# Shaping a nanobody against a plant leucine-rich repeat protein

The target is plant intracellular Ras-group-related LRR protein 7 from the grass family, Poaceae, possibly just one domain of it. Its site combines loops with a short helix and a strand. Every structure and binding effect below is computed, and none is measured.

Target sequence: MGCCSSRSSDSPASRVTRWRSTGIVALRDARLKEVPNEVLQVGNSLRTLDLTNNKLVEIPQEIGTLANMQRLVYVFFHVQP

Starting nanobody (VHH): QVQLVQSGGGLVQAGGSLRLSCAASVRLSSILVMGWYRQAPGKQRELVADIYFNGRTNYADSGKGRFTISRDNAKNTVYLQMNRLKPEDTAVYYCHAKLFRSLTEDAWGQGTQVTVSS

Predicted starting complex, target first:
Amino acid sequence: MGCCSSRSSDSPASRVTRWRSTGIVALRDARLKEVPNEVLQVGNSLRTLDLTNNKLVEIPQEIGTLANMQRLVYVFFHVQP
Amino acid sequence: QVQLVQSGGGLVQAGGSLRLSCAASVRLSSILVMGWYRQAPGKQRELVADIYFNGRTNYADSGKGRFTISRDNAKNTVYLQMNRLKPEDTAVYYCHAKLFRSLTEDAWGQGTQVTVSS
């Protein structure tokens, strides 16, 4: 039986391809506890990473090595004293 | 556990300059954002300036044009150069850092008094 891939448009690979073309990853209000691996696969195309309103406790340090990052948003508020 | 050790500060006449330093116990590559807040008596602690891992800087309007934040990765140190100081800049200045791997825990320096006399 041949391939019946009716779900390929929502695959992680398809998301990465779209994100690479825009340079923008917005995963707001997604109840995330960790940054999804496919975000790292965007690589140096990533310019804006918006993780507003999630449950993150960390961001992979690999994000800090991405040369074209212009904006990283992970919370709405400034760090409180 | 990240430790931030501040140096600099003190008493200076209006129009003078000071440079604040903040040395981190970890490589700056582990730090998402680092910078300074200040708190004057009776006021809320407010951001003065910060610098992100990618070199992007932000400045509060009160110090814009007079203050410059910079970093030295080899020394794991961030600097706040404060020029043309005004009495209104009098406050306790706190170094702050947030790490990539611990977004829920902020690190704070011990605080340093900056007093600008007229």

Numbering is sequential along each chain, with no antibody scheme. Mutated residues belong to the binder, and the residues they touch belong to the target. The starting design is the first running best.

## Mutant 1

Q: Binder Leu32 in CDR1 packs on target Tyr74, while Arg56 in CDR2 grazes Gln70 and Arg71. Which way does p.Leu32Phe + p.Arg56Asp shift predicted affinity?

A: Neither way, roughly, so the running best stands. Phe32 adds Ile59, Leu72 and Phe77, Asp56 stays peripheral, and binder Phe53 gains Ile63. These extra contacts bring no evident benefit.

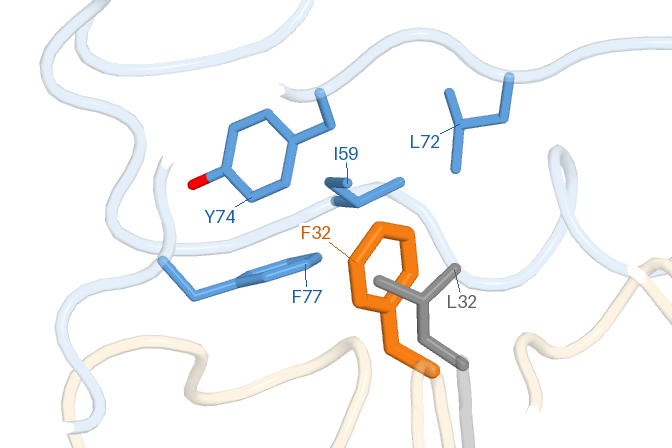
The p.Leu32Phe mutation near Ile59, Leu72, Tyr74 and Phe77, with the old side chain gray, the new one orange and target residues blue. In every panel, a dashed line is a polar contact in that particular model; the discussion ignores those that don't recur across predictions.

## Mutant 2

Q: In CDR3, Phe100 hydrogen-bonds backbone to backbone with target Ile59 and packs on Ile59, Gln61 and Gly64. Ser102 skims Val57 and Glu58. Is p.Phe100Gly + p.Ser102Gln predicted to bind tighter, looser or the same?

A: Looser, and the mutant is dropped. No reliable pose emerges. Losing the ring plausibly removes an anchor, though Gln102 may contribute.

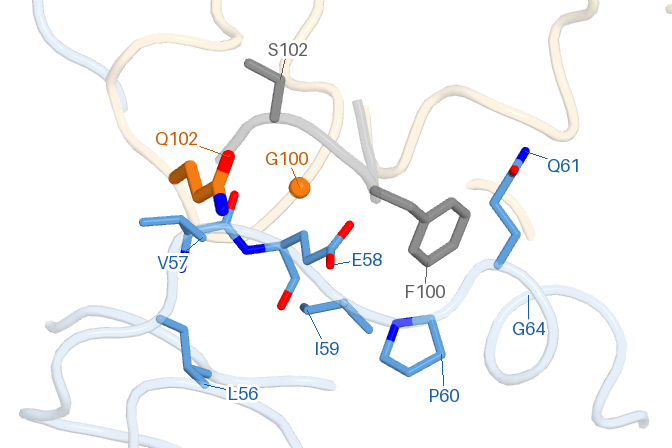
The p.Phe100Gly + p.Ser102Gln mutant laid onto the earlier pose, near target Val57, Glu58, Ile59 and Gln61.

## Mutant 3

Q: Leu32 rests against target Tyr74. Is p.Leu32Ile predicted to bind better than, worse than or the same as the running best?

A: Better, and it becomes the running best. Ile32 keeps Tyr74 and adds Leu72. Since Phe32 also reached Leu72, the gain may reflect how the branched shape fits this hydrophobic patch.

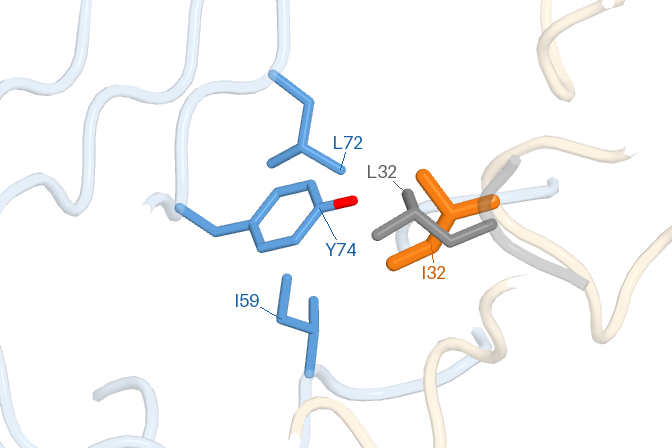
The p.Leu32Ile mutation near target Ile59, Leu72 and Tyr74.

## Mutant 4

Q: Phe100 now packs on target Ile59, Gln61, Ile63 and Gly64, and retains its backbone bond. Is p.Phe100Trp an upgrade, a downgrade or a sideways move?

A: A predicted upgrade, and it is carried forward. Trp100 preserves those contacts and reaches Leu72. The larger ring probably buries more nonpolar surface, outweighing a lost hydrogen bond between binder Asn54 and the target Gln70 backbone.

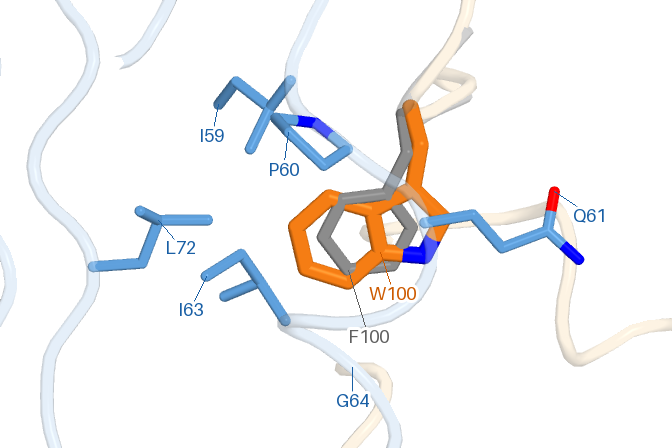
The p.Phe100Trp mutation near target Ile59, Gln61, Ile63, Gly64 and Leu72.

## Mutant 5

Q: Trp100 spans target Ile59, Gln61, Ile63, Gly64 and Leu72. What news does p.Trp100Thr bring for binding?

A: Very bad news: predicted binding falls sharply, and Trp100 stays. The mutant has no dependable pose. Threonine could still offer the backbone bond, so the missing ring is the likely cause.

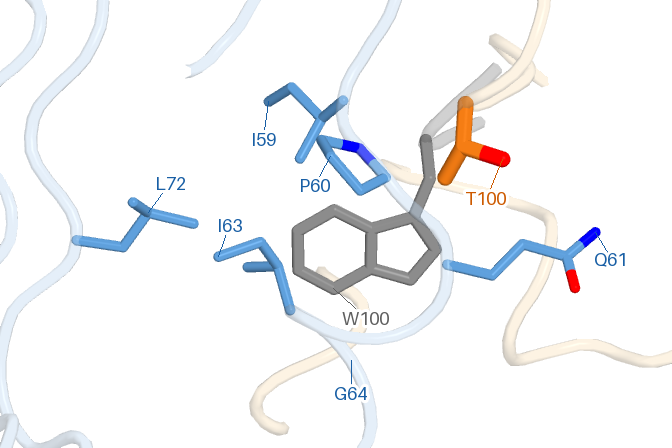
The p.Trp100Thr mutation near target Ile59, Gln61, Ile63 and Leu72.

## Mutant 6

Q: In CDR3, Arg101 now only brushes target Val57, Glu58, Ile59 and Gln61. Leu103 packs along Leu56 through Ile59 and on Phe76, with a backbone hydrogen bond to Val57. What does p.Arg101Lys + p.Leu103Ile do to target engagement?

A: Engagement is predicted to strengthen, and both mutations are kept. Lys101 stays marginal. Ile103 holds the backbone bond and trades Phe76 for Tyr74, which binder Lys98 releases. Isoleucine may suit an extended backbone pairing, but neither mutation is tested alone.

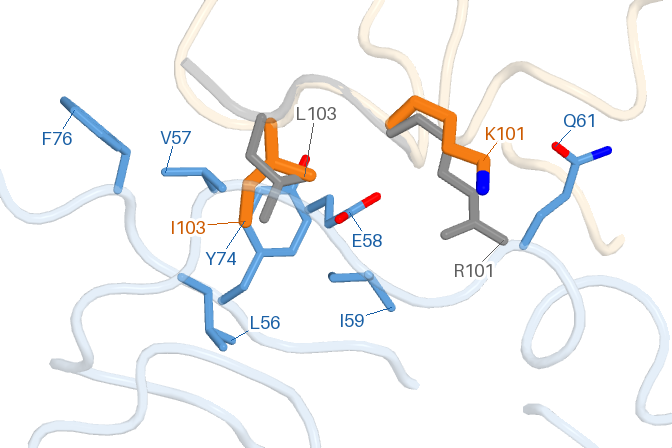
The p.Arg101Lys + p.Leu103Ile mutations near target Val57, Glu58, Ile59, Tyr74 and Phe76.

## Mutant 7

Q: Thr104 in CDR3 packs on target Val57 and Phe76. In which direction does p.Thr104Gln move affinity?

A: Downward, by prediction, so Thr104 remains. Gln104 keeps Val57 and hydrogen-bonds to the Leu56 backbone, and binder Lys98 regains Tyr74. However, the Phe76 contact disappears, perhaps costing more than the bond supplies.

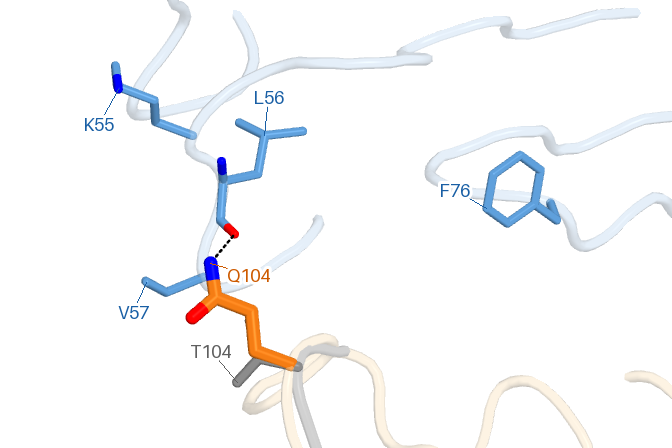
The p.Thr104Gln mutation near target Leu56, Val57 and Phe76.

## Mutant 8

Q: Tyr52 in CDR2 has no consistent target contact, and Thr104 lies against Val57 and Phe76. What is the verdict on p.Tyr52Glu + p.Thr104Arg: tighter, looser or the same?

A: Predicted tighter, making this the running best. Arg104 bonds to the Leu56 backbone while keeping both Val57 and Phe76, and binder Lys98 regains Tyr74. Arginine's long stem and polar tip may do both jobs at once. Glu52 makes no lasting contact but could help indirectly.

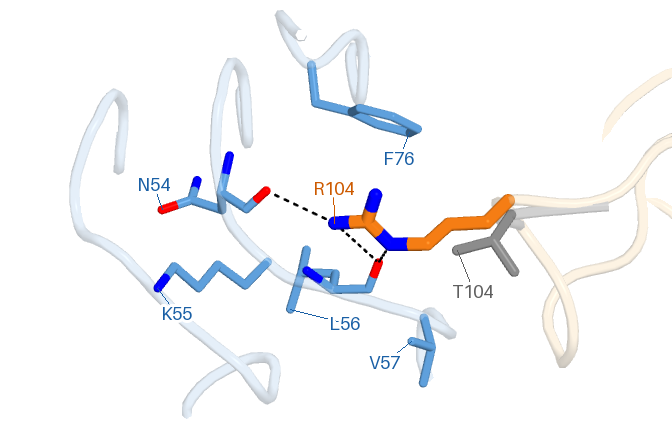
The p.Thr104Arg mutation near target Leu56, Val57 and Phe76.

## Mutant 9

Q: Lys101 skims target Val57 and Glu58, while Arg104 bonds to Leu56 and packs on Val57 and Phe76. Does p.Lys101Ile + p.Arg104Met bind better, worse or the same?

A: Far worse in the prediction, so it is discarded. Ile101 stays marginal, and Met104 keeps the packing but loses the hydrogen bond. Removing two positive charges near acidic Glu58 may also hurt.

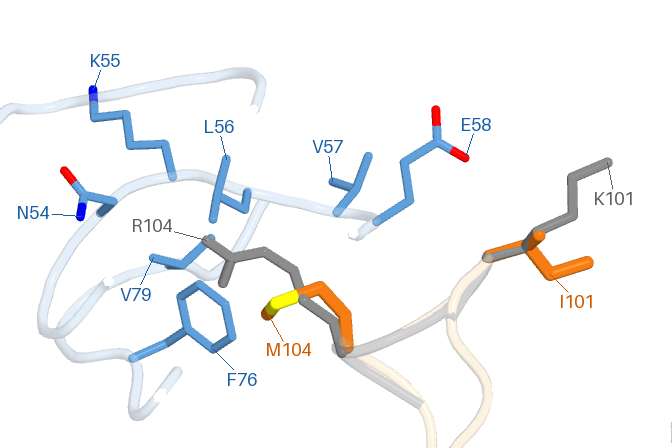
The p.Lys101Ile + p.Arg104Met mutations near target Leu56, Val57, Glu58 and Phe76.

## Mutant 10

Q: Trp100 covers the patch from target Ile59 to Leu72, and Ile103 lines Leu56 through Ile59 and Tyr74. Would p.Trp100Ile + p.Ile103Val upgrade, downgrade or match the running best?

A: It is a steep predicted downgrade and is dropped. No convincing pose forms. Both side chains remain hydrophobic but shrink, suggesting that size matters at one or both positions.

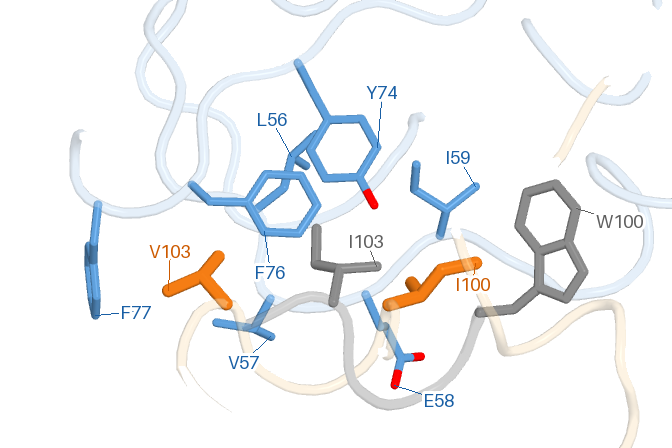
The p.Trp100Ile + p.Ile103Val mutations near target Leu56, Val57, Ile59 and Tyr74.

## Mutant 11

Q: Lys98 in CDR3 packs on target Tyr74, and Arg104 engages Leu56, Val57 and Phe76. Is p.Lys98Arg + p.Arg104Ser good, bad or neutral news?

A: Bad news for predicted binding, and neither mutation is kept. Arg98 still meets Tyr74, but binder Ile103 loses it. Ser104 holds only Phe76, probably being too short to bridge all three partners.

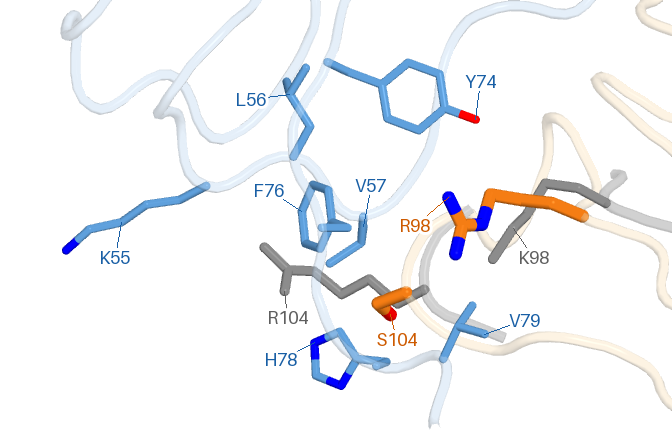
The p.Lys98Arg + p.Arg104Ser mutations near target Leu56, Val57, Tyr74 and Phe76.

## Mutant 12

Q: Phe53 in CDR2 packs on target Gly64, Met69 and Leu72, while Ser102 grazes Val57 and Glu58. How does p.Phe53Arg + p.Ser102Asn affect engagement?

A: Much weaker engagement is expected, so the running best holds. Arg53 keeps only Gly64, and Asn102 stays peripheral. Binder Asn54 loses its hydrogen bonds to the Met69 and Gln70 backbones, and Arg104 loses Phe76. A charge on this nonpolar patch plausibly unseats CDR2.

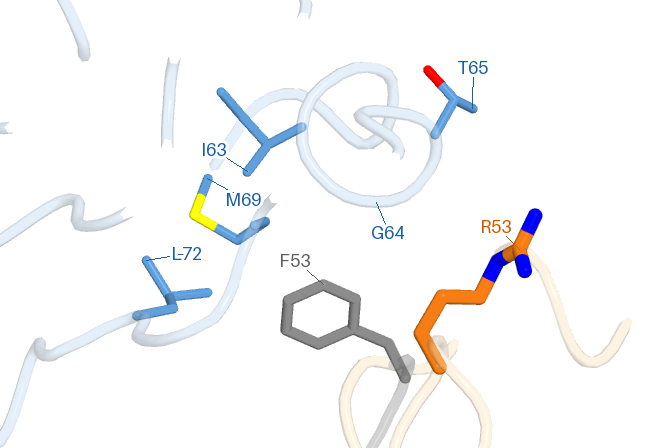
The p.Phe53Arg mutation near target Gly64, Met69 and Leu72.

## Mutant 13

Q: Ser29 in CDR1 hydrogen-bonds through its backbone to target Gln61, and Ser102 lightly touches Val57 and Glu58. Which way does p.Ser29Gly + p.Ser102Lys shift affinity?

A: Predicted affinity is about unchanged, and the mutant is not adopted. Gly29 keeps the bond, which needs no side chain, and Lys102 merely brushes Val57.

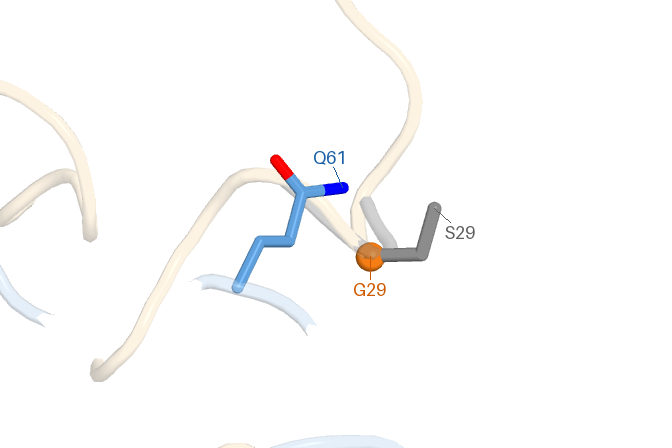
The p.Ser29Gly mutation near target Gln61.

## Mutant 14

Q: Ser29 bonds to target Gln61, and Arg104 bridges Leu56, Val57 and Phe76. Is p.Ser29Asp + p.Arg104Ser tighter, looser or the same?

A: Predicted looser, so it is set aside. Asp29 preserves the backbone bond, but Ser104 only skims Val57. Both mutants containing Ser104 fall behind, which points toward the loss of arginine without isolating it.

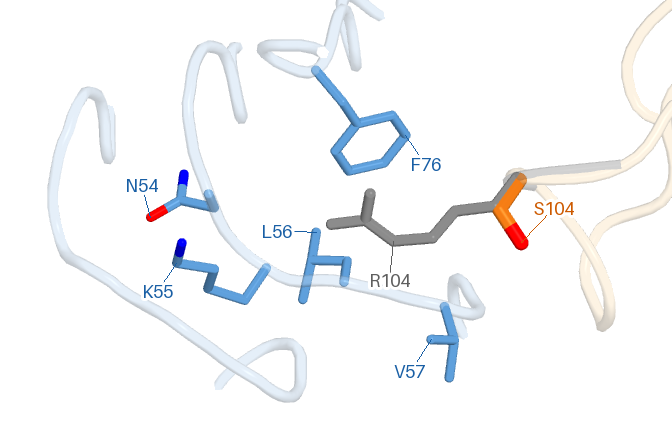
The p.Arg104Ser mutation near target Leu56, Val57 and Phe76.

## Mutant 15

Q: Ser30 in CDR1 now just grazes target Gln61, and binder Arg56 sits near the like-charged target Arg71. Is p.Ser30Ala + p.Arg56Tyr better, worse or the same?

A: About the same in predicted binding, so nothing is carried forward. Ala30 stays marginal, while Tyr56 removes the charge pairing and packs on Gln70. Any repulsion there is probably mild.

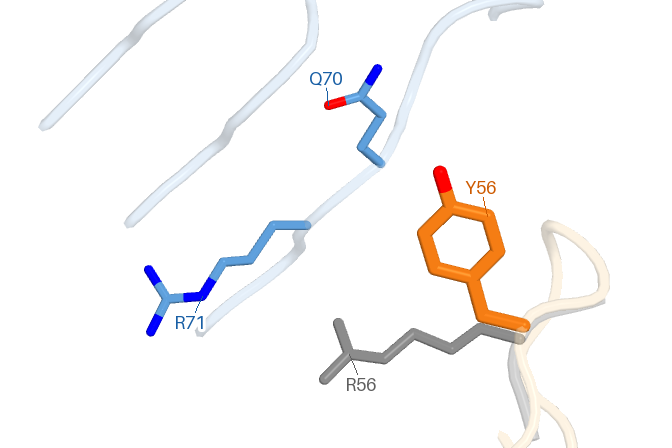
The p.Arg56Tyr mutation near target Gln70 and Arg71.

## Mutant 16

Q: Trp100 bonds to target Ile59 and packs on it, Gln61, Ile63, Gly64 and Leu72. Is p.Trp100Ser an upgrade, a downgrade or a sideways move?

A: A large predicted downgrade, so Trp100 stays. No trustworthy pose results. Like threonine, serine presumably leaves the broad patch uncovered.

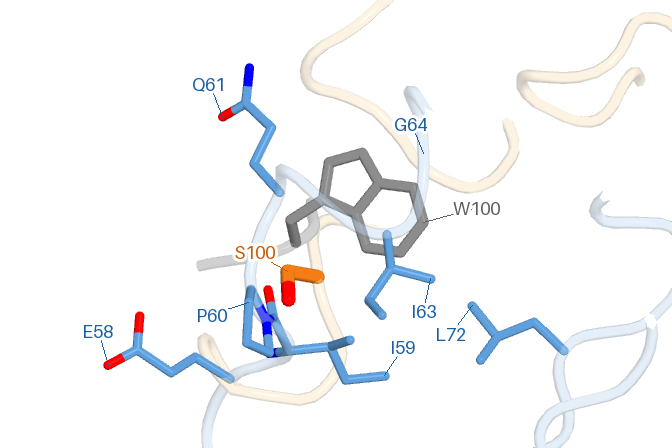
The p.Trp100Ser mutant laid onto the earlier pose, near target Ile59, Gln61, Ile63 and Leu72.

## Mutant 17

Q: Ser30 makes only glancing contact with target Gln61. What news does p.Ser30Lys bring for binding?

A: Neutral news: predicted binding is about level, and Ser30 remains. Lys30 also just grazes Gln61, suggesting a tolerant position at the rim.

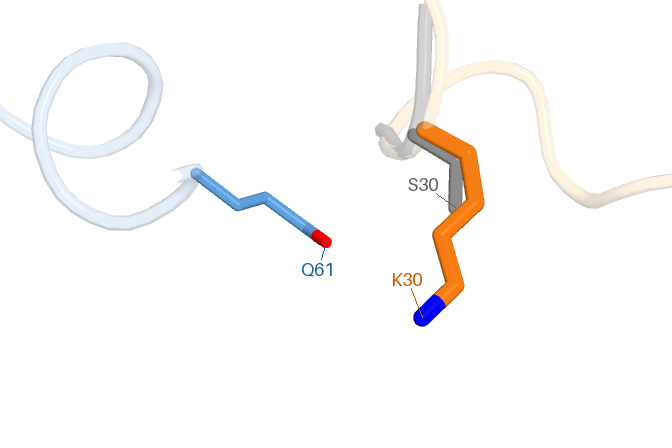
The p.Ser30Lys mutation near target Gln61.

## What this target wants

The overall best is mutant 8, carrying p.Leu32Ile + p.Tyr52Glu + p.Phe100Trp + p.Arg101Lys + p.Leu103Ile + p.Thr104Arg. It is predicted to bind far better than the start, with a confidently modelled interface.

Final sequence: QVQLVQSGGGLVQAGGSLRLSCAASVRLSSIIVMGWYRQAPGKQRELVADIEFNGRTNYADSGKGRFTISRDNAKNTVYLQMNRLKPEDTAVYYCHAKLWKSIREDAWGQGTQVTVSS

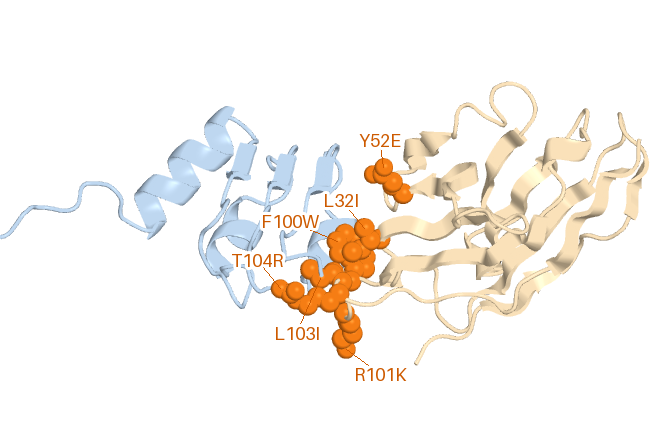
The final complex, with the target pale blue, the binder pale orange and side chains that differ from the start as orange spheres.

The predictions favor an interface centered on CDR3. Binder position 100 needs a large aromatic, best of all tryptophan, over target Ile59, Ile63, Gly64 and Leu72. Position 103 suits isoleucine, and the backbones of these two positions pair with target Ile59 and Val57. Position 104 favors arginine, which combines a bond to target Leu56 with packing on Val57 and Phe76.

Around this core, the predictions favor binder Ile32 and Lys98 against target Tyr74, Phe53 against Met69 and Leu72, and Asn54 bonding to the Met69 and Gln70 backbones. Binder positions 29, 30, 56 and 102 appear more forgiving.

The changes to avoid are smaller, nonaromatic residues at 100 and, on evidence from paired mutations, arginine at 53, serine at 104, and removing the positive charges at 101 and 104 together.